Researcher: The binder covers a face of the Legionella hemin binding protein Hbp built mostly from strands, with hydrophobic side chains flanked by acidic ones.

Target sequence: MKFQKLAFALPFLISQSVFAVSPDQPDACPQPEAFAAVGVNEVEFDELSSMWAAYRTSSSFETAHQWTLIVAPIDAENASDALNQANKALPGLTLNYGPEGEDGMWACLYSNANESLMAIAVTPPVLGDVKRLINKFNLKAIH

Starting binder: MEKIKERFEELRKLKDSIDEEYIDIFLIQGFLIFKFMLKKYMKEPSPPLERRLEKAYELLIKLFERAKEKQEREEEENE

Structure prediction before any mutation:
């Protein structure tokens, strides 16, 4: 455990070159209709809030980029119910902000009409490489 | 404005102290939403956005504390 913390710190200093290879700005954020056509396929329960998150690790959502989509919070009885509620909410999302770039990624923020639910779409995809995402965030902490 | 920047720096330090295996989907979403809402707030401050950032911060602190506690328990069990 202790050695991993030291090794984790070193890549941040060397990763300065990552900013030189930042992905191109998306022409537009994905449309909610594209979210609905693909759907989310994973859920996770949060014991702290007793709420669910639903997500899709990677999809183009009819854009030139691959995005992770995360939808939360969802008040559901179980995983199947959470997934169904999330998918039903997708066409009703409204884009609130984006595409906005930071730390080698682009993000789009959405909500439903009463703002009880938020969604974020991020490119490049983030859930398959949490360590890489954390490294990118730490690079911007130098600013 | 200064208070919110201090809160972001606090969250960044908390994130840096947590090994990747303890970062869950709720922490990822919450941190990203805070980061990009803060960027919007810095360009166009408003009371509604400030309130949303305050609520996001309160949730994030709880999520980071839970992750930190889980990490510390597992480190003690392995020693």
């Amino acid at each position: 455990m202790k050695f991993q913390k030291l090794a984790f710190a070193l890549p941040f200093l060397i990763s300065q070159s990552v900013f030189a290879v930042s992905p191109d700005q998306p022409d537009a954020c994905p449309q909610p209709e594209a979210f609905a056509a693909v759907g989310v396929n994973e859920v996770e329960f949060d014991e702290l809030s007793s709420m669910w998150a639903a997500y899709r690790t990677s999809s183009s959502f009819e854009t030139a980029h691959q995005w992770t989509l995360i939808v939360a919070p969802i008040d559901a009885e179980n995983a199947s119910d959470a997934l169904n509620q999330a998918n039903k909410a997708l066409p009703g999302l409204t884009l609130n902000y984006g595409p906005e770039g930071e730390d080698g990624m682009w993000a789009c923020l959405y909500s439903n009409a009463n703002e009880s639910l938020m969604a974020i779409a991020v490119t490049p995809p983030v859930l398959g490489d949490v360590k890489r995402l954390i490294n990118k965030f730490n690079l911007k902490a130098i600013h | 404005m200064e208070k919110i920047k201090e809160r972001f720096e606090e969250l960044r330090k908390l994130k840096d102290s947590i090994d990747e295996e303890y970062i869950d989907i709720f922490l990822i979403q919450g941190f990203l939403i805070f980061k990009f809402m803060l960027k919007k707030y810095m360009k166009e401050p408003s009371p509604p956005l400030e309130r949303r950032l305050e609520k996001a911060y309160e949730l994030l602190i709880k999520l980071f504390e839970r992750a930190k506690e889980k990490q510390e328990r597992e480190e003690e069990e392995n020693e």

How do they fit together?

Modeller: The structures and binding effects here are all computed, and none is measured. The binder's second helix lies across the strands, presenting hydrophobic residues from Ile25 to Phe36. Its Lys35, Lys39 and Lys43 meet the target's Glu100, Glu102 and Asp103. This design is the first running best, against which variants are judged.

Researcher: What happens with phenylalanine 26 to tyrosine and isoleucine 33 to threonine in the binder?

Modeller: Predicted affinity decreases sharply, and the binder has no reliable placement. Phe26 originally rests against the target's Glu44 to Asp46, Trp52 and Ala53, and Ile33 against its Met118 and Ile120. Both mutations add a hydroxyl that may be costly to bury, and either could be responsible.

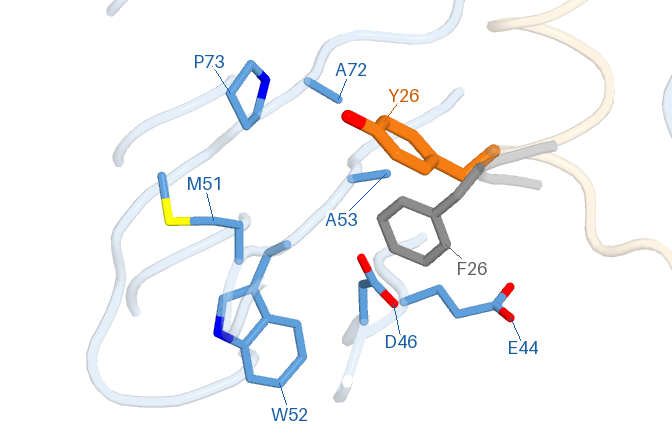
Phenylalanine 26 to tyrosine, overlaid on the earlier pose near the target's Asp46, Trp52 and Ala53, with the old side chain gray, the new one orange and target residues blue. In every panel, a dashed line is a polar contact in that particular model; some don't hold up in repeat predictions, and the text doesn't count them.

Researcher: And lysine 35 to aspartate with glutamate 75 to valine?

Modeller: This is a far poorer predicted binder, with an uncertain pose. Lys35 normally forms a salt bridge with the target's Asp103 and touches its Glu102, so aspartate probably brings repulsion. Glu75 has no lasting target contact, though its mutation may contribute.

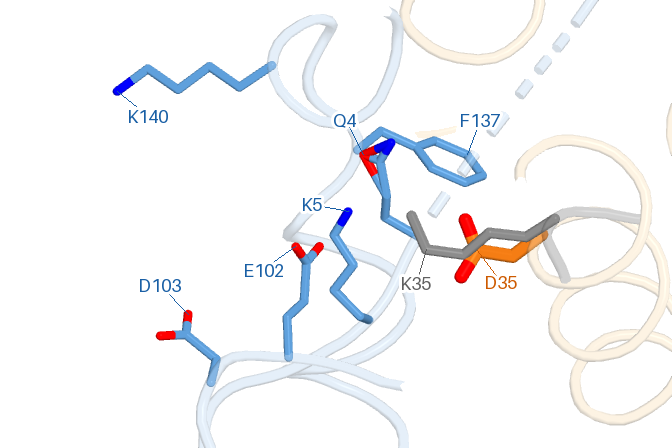
Lysine 35 to aspartate, with the target's Glu102 and Asp103.

Researcher: What about glutamate 79 to arginine?

Modeller: Predicted affinity is essentially unchanged. Neither side chain at the binder's last position holds on to the target, and the starting design remains the running best.

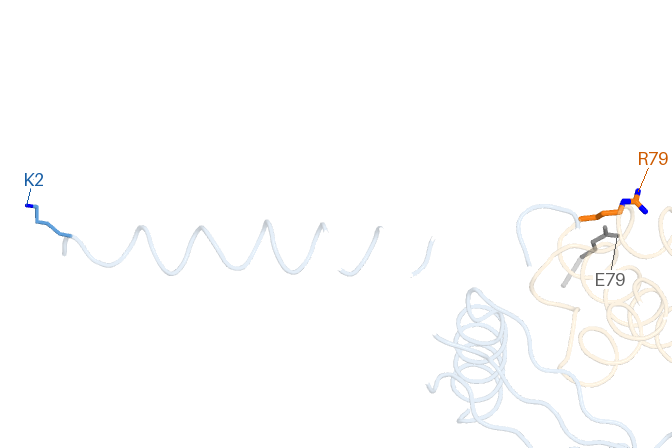
Glutamate 79 to arginine, with the target's Lys2.

Researcher: And glutamate 21 to arginine?

Modeller: It is predicted to be harmless, but no improvement. This loop glutamate has no persistent partner, and arginine comes near the target's Lys136, a like charge, at no evident cost.

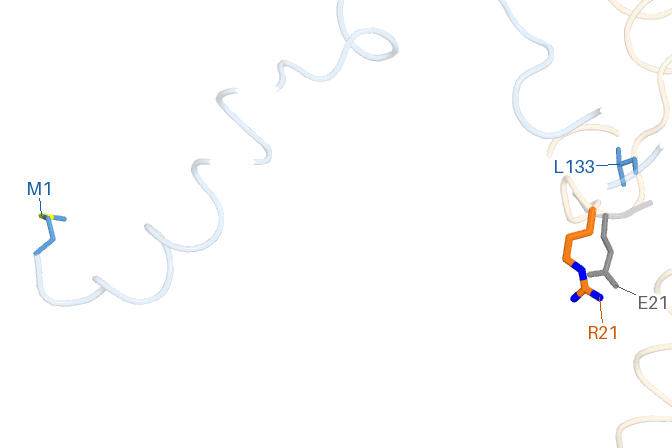
Glutamate 21 to arginine, with the target's Met1 and Leu133.

Researcher: How does phenylalanine 26 to arginine fare with arginine 52 to methionine?

Modeller: The variant is expected to be a much weaker binder, and no dependable pose emerges. It loses the ring lying against the target's Trp52 and Ala53, while Arg52, in the binder's third helix, only grazes the target's Glu115 and Met118. The two effects cannot be separated.

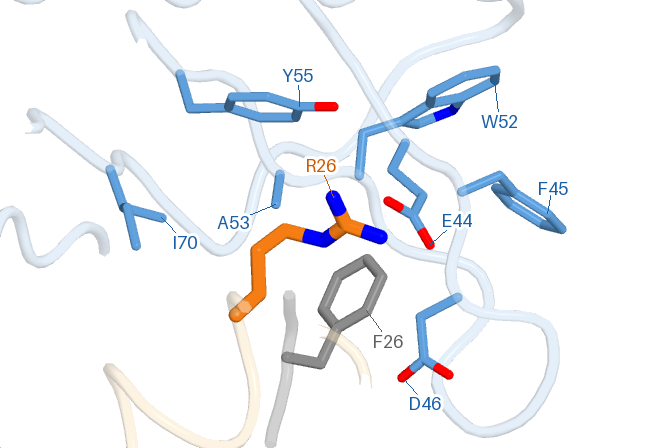
Phenylalanine 26 to arginine, overlaid on the earlier pose near the target's Asp46, Trp52 and Ala53.

Researcher: What of isoleucine 23 to threonine, isoleucine 33 to lysine and glutamate 75 to proline?

Modeller: Together they are predicted to bind worse. The binder shifts, and its loop residue Thr23 settles against the target's Ile134. Lys33 keeps the target's Met118 but loses Ile120, and the binder's Lys35 loses its salt bridge. A charge on that hydrophobic patch may be costly, though Pro75, without target contacts, could also disturb the third helix.

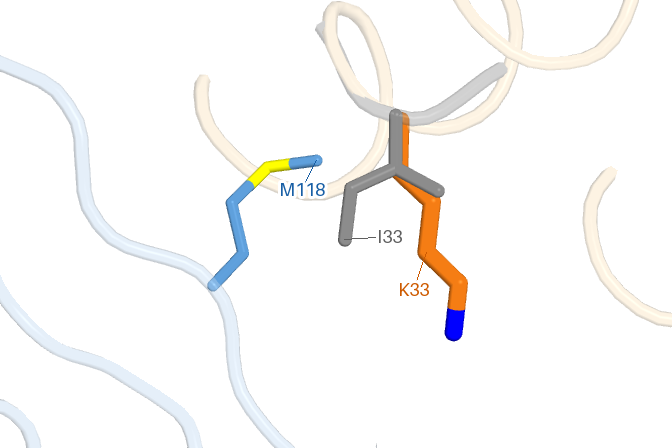
Isoleucine 33 to lysine beside the target's Met118, with the old binder overlaid on the new pose.

Researcher: And glutamate 20 to threonine with phenylalanine 36 to asparagine?

Modeller: Predicted affinity decreases steeply, leaving the placement uncertain. The binder's Glu20 only brushes the target's Val130, whereas Phe36 covers its Glu100, Glu102, Met105 and Ala107. Replacing that broad ring with a small polar group is the likelier cause.

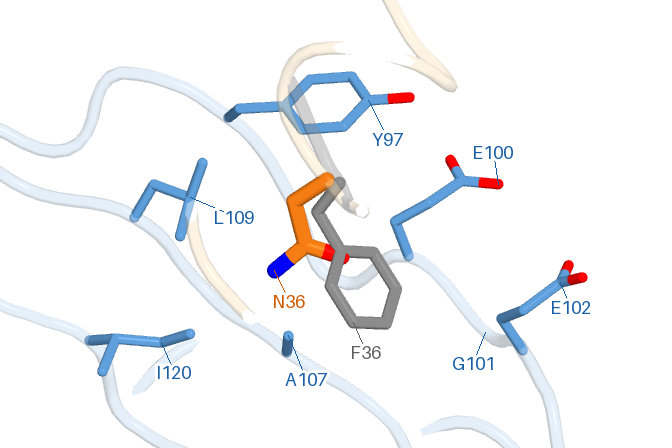
Phenylalanine 36 to asparagine, overlaid on the earlier pose near the target's Glu100, Glu102 and Ala107.

Researcher: What about arginine 12 to alanine, isoleucine 33 to methionine and lysine 39 to arginine?

Modeller: That gives a poorer predicted binder. The pose moves, and Met33 trades the target's Ile120 for Leu109. Arg39 keeps the salt bridge to the target's Glu100, but loses lysine's bridge to Glu102 and hydrogen bond to the Gly101 backbone. Either change could matter; position 12 has no stable contact before or after.

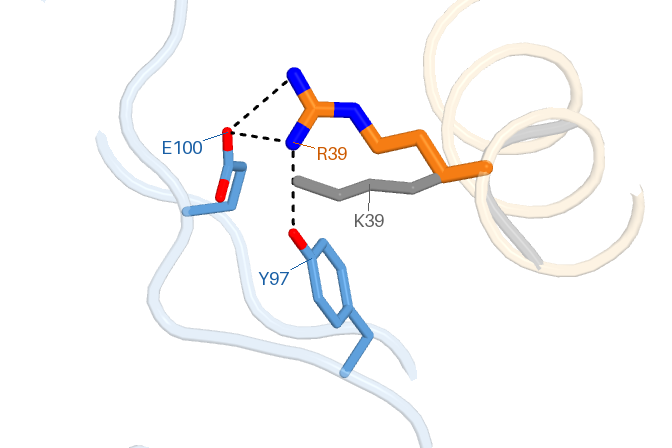
Lysine 39 to arginine near the target's Tyr97 and Glu100, with the old binder overlaid on the new pose.

Researcher: And lysine 35 to arginine with glutamate 75 to glutamine?

Modeller: The pair is predicted to be harmful. Arg35 bridges to the target's Glu102 instead of Asp103, and the binder's Ile33 slips off the target's Ile120. Gln75 finds no regular partner. Keeping the positive charge may not be enough when the geometry changes.

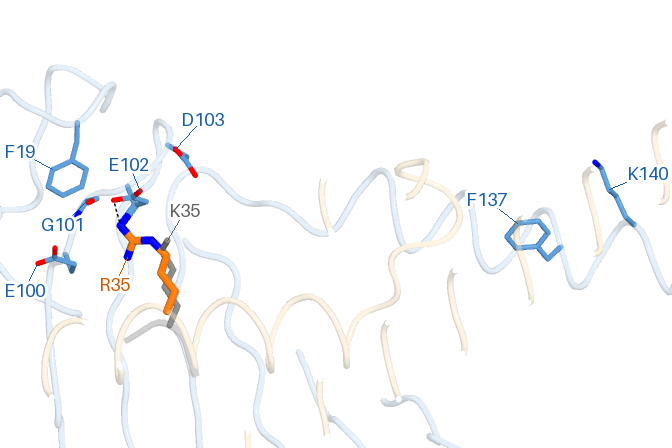
Lysine 35 to arginine, with the target's Glu102 and Asp103.

Researcher: What about glutamate 20 to tyrosine, isoleucine 25 to histidine and glutamine 71 to lysine?

Modeller: This variant is expected to be a weaker binder, and its pose is unreliable. The binder's Ile25 normally nestles among the target's Glu44, Tyr55, Ile70 and Leu127, where a polar ring probably fits poorly. Glu20 and Gln71 offer little or no contact, making them less likely causes.

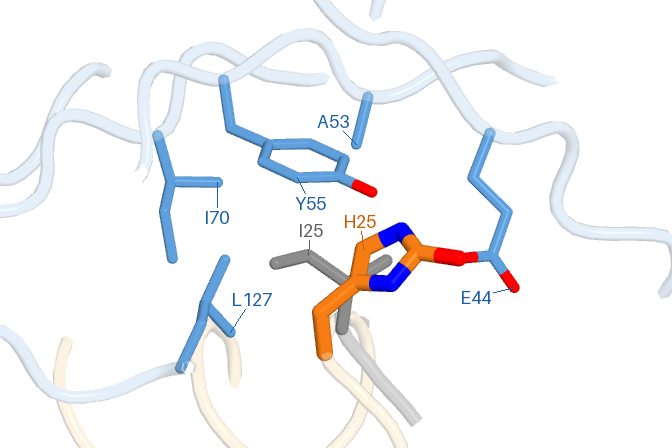
Isoleucine 25 to histidine, with the target's Tyr55, Ile70 and Leu127.

Researcher: And arginine 12 to alanine, leucine 32 to aspartate and isoleucine 33 to lysine?

Modeller: It is predicted to bind far worse, with no trustworthy pose. Arg12 lies off the interface, but Leu32 and Ile33 together cover the target's Met105, Met118 and Ile120. Two charges would plausibly resist burial there.

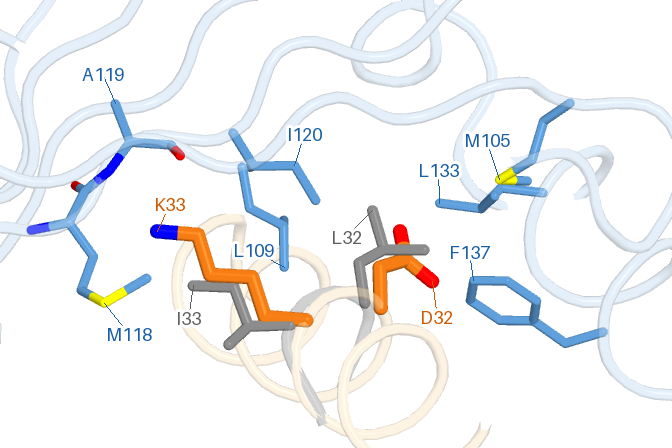
Leucine 32 to aspartate and isoleucine 33 to lysine, overlaid on the earlier pose near the target's Met105, Met118 and Ile120.

Researcher: What does arginine 66 to lysine do?

Modeller: Predicted affinity increases greatly, making this the running best. In the third helix, arginine's salt bridge to the target's Asp46 gives way to lysine packing against its Leu48. The binder shifts: Ile25 gains a backbone hydrogen bond to the target's Glu44, and Phe26 leaves the target's Trp52 and now reaches its Ala72 and Pro73. The shorter side chain may permit a better overall fit, even though the binder's Asp24 now approaches the target's acidic Asp46.

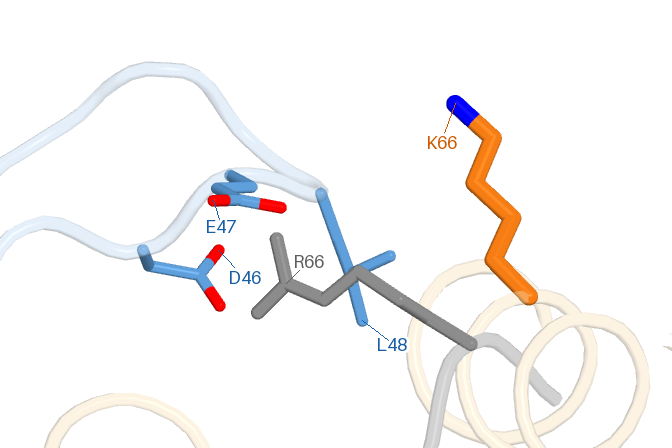
Arginine 66 to lysine, with the target's Asp46, Glu47 and Leu48.

Researcher: On that design, what about isoleucine 25 to valine, phenylalanine 26 to arginine and lysine 43 to arginine?

Modeller: The result is a better predicted binder, and all three carry forward. Val25 keeps isoleucine's contacts and adds the target's Ala53. Arg26 gives up most of the ring's packing but stays against the target's Asp46, whose charge may suit it. Arg43 preserves the salt bridge to the target's Glu100. No single mutation can be credited. Arg26 appeared earlier in a much weaker predicted binder, so the pose or accompanying mutations seem to matter.

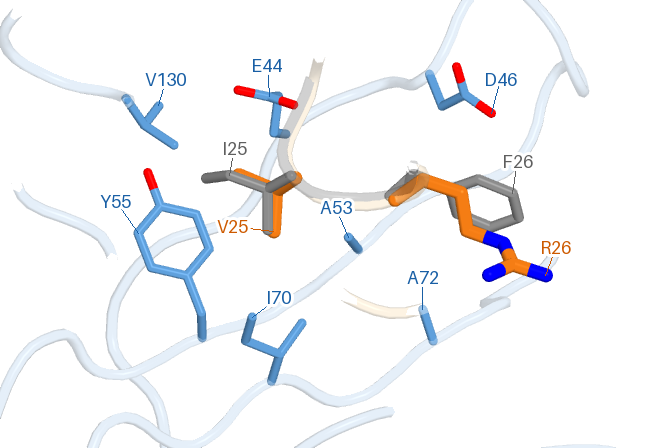
Isoleucine 25 to valine and phenylalanine 26 to arginine, with the target's Asp46, Ala53 and Tyr55.

Researcher: And the binder's serine 46 to aspartate?

Modeller: It is predicted to bind about equally well. This loop position engages the target with neither side chain, and the running best stands.

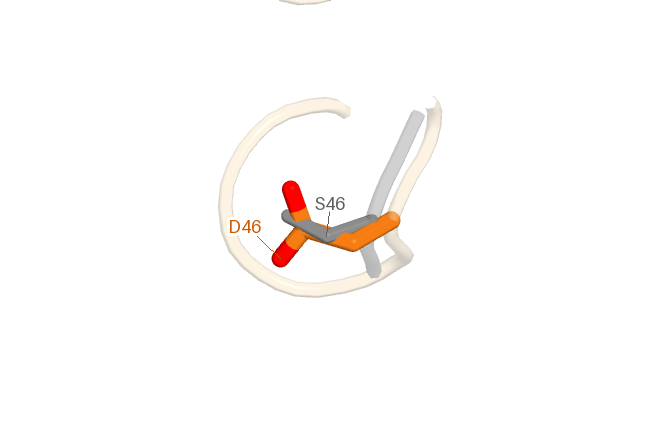
Serine 46 to aspartate, with no target residue near enough to show.

Researcher: What about valine 25 to isoleucine with isoleucine 33 to valine?

Modeller: Predicted affinity decreases drastically, and the pose becomes uncertain. Isoleucine already fitted at position 25 in earlier designs, so suspicion falls on Val33, which may be too short to cover the target's Leu109, Met118 and Ile120. That remains an inference, since both changed.

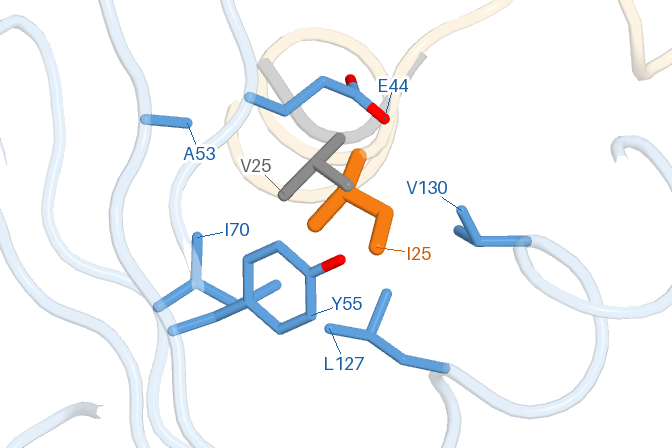
Valine 25 to isoleucine, overlaid on the earlier pose near the target's Tyr55, Ile70 and Leu127.

Researcher: And aspartate 24 to serine with lysine 40 to histidine?

Modeller: This is expected to be a stronger binder and becomes the running best. Ser24, just before the second helix, removes a negative charge near the target's Glu44 and Asp46 and hydrogen-bonds to Asp46. His40 keeps lysine's contact with the target's Tyr97 and adds a hydrogen bond to its Glu100. The binder's Leu49 and Arg52 also reach that tyrosine. Either mutation could supply the gain.

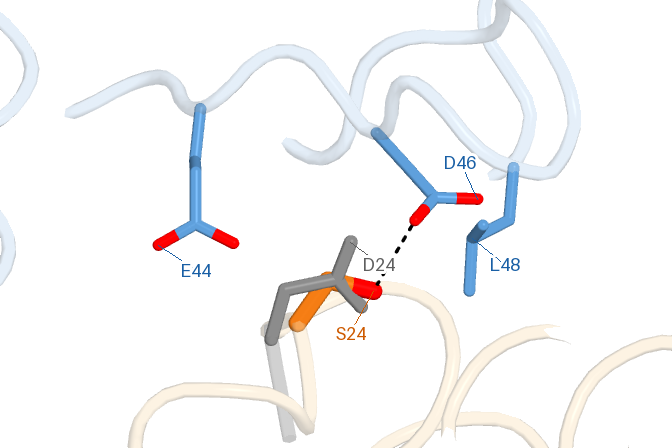
Aspartate 24 to serine, with the target's Glu44, Asp46 and Leu48.

Researcher: Which design is best overall?

Modeller: That last variant, a far better predicted binder than the start, with a confidently modelled interface. It carries Ser24, Val25, Arg26, His40, Arg43 and Lys66.

Final binder: MEKIKERFEELRKLKDSIDEEYISVRLIQGFLIFKFMLKHYMREPSPPLERRLEKAYELLIKLFEKAKEKQEREEEENE

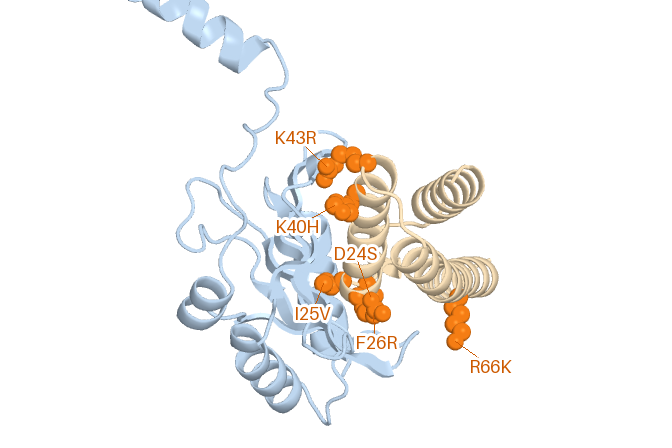
The final complex, with the target pale blue, the binder pale orange and side chains that differ from the start as orange spheres.

Researcher: So what does this target want from a binder?

Modeller: The predictions favor a hydrophobic helix face with polar and positive edges. That means a compact aliphatic residue at binder position 25 against the target's Tyr55, Ile70 and Leu127, isoleucine at 33 over its Met118 and Ile120, and phenylalanine at 36 over its Met105 and Ala107.

Beside the target's Glu100, Glu102 and Asp103, they favor lysines at 35 and 39, histidine at 40 and a positive residue at 43. Near its Asp46, they favor a neutral hydrogen-bond donor at 24 and accept arginine at 26 in the shifted pose. Lysine at 66, against the target's Leu48, is the only predicted gain traced to one mutation.

The things to avoid, inferred mostly from combined mutations, are polar or charged residues at 25, 32, 33 and 36, a shorter side chain at 33, and acids facing the target's acids.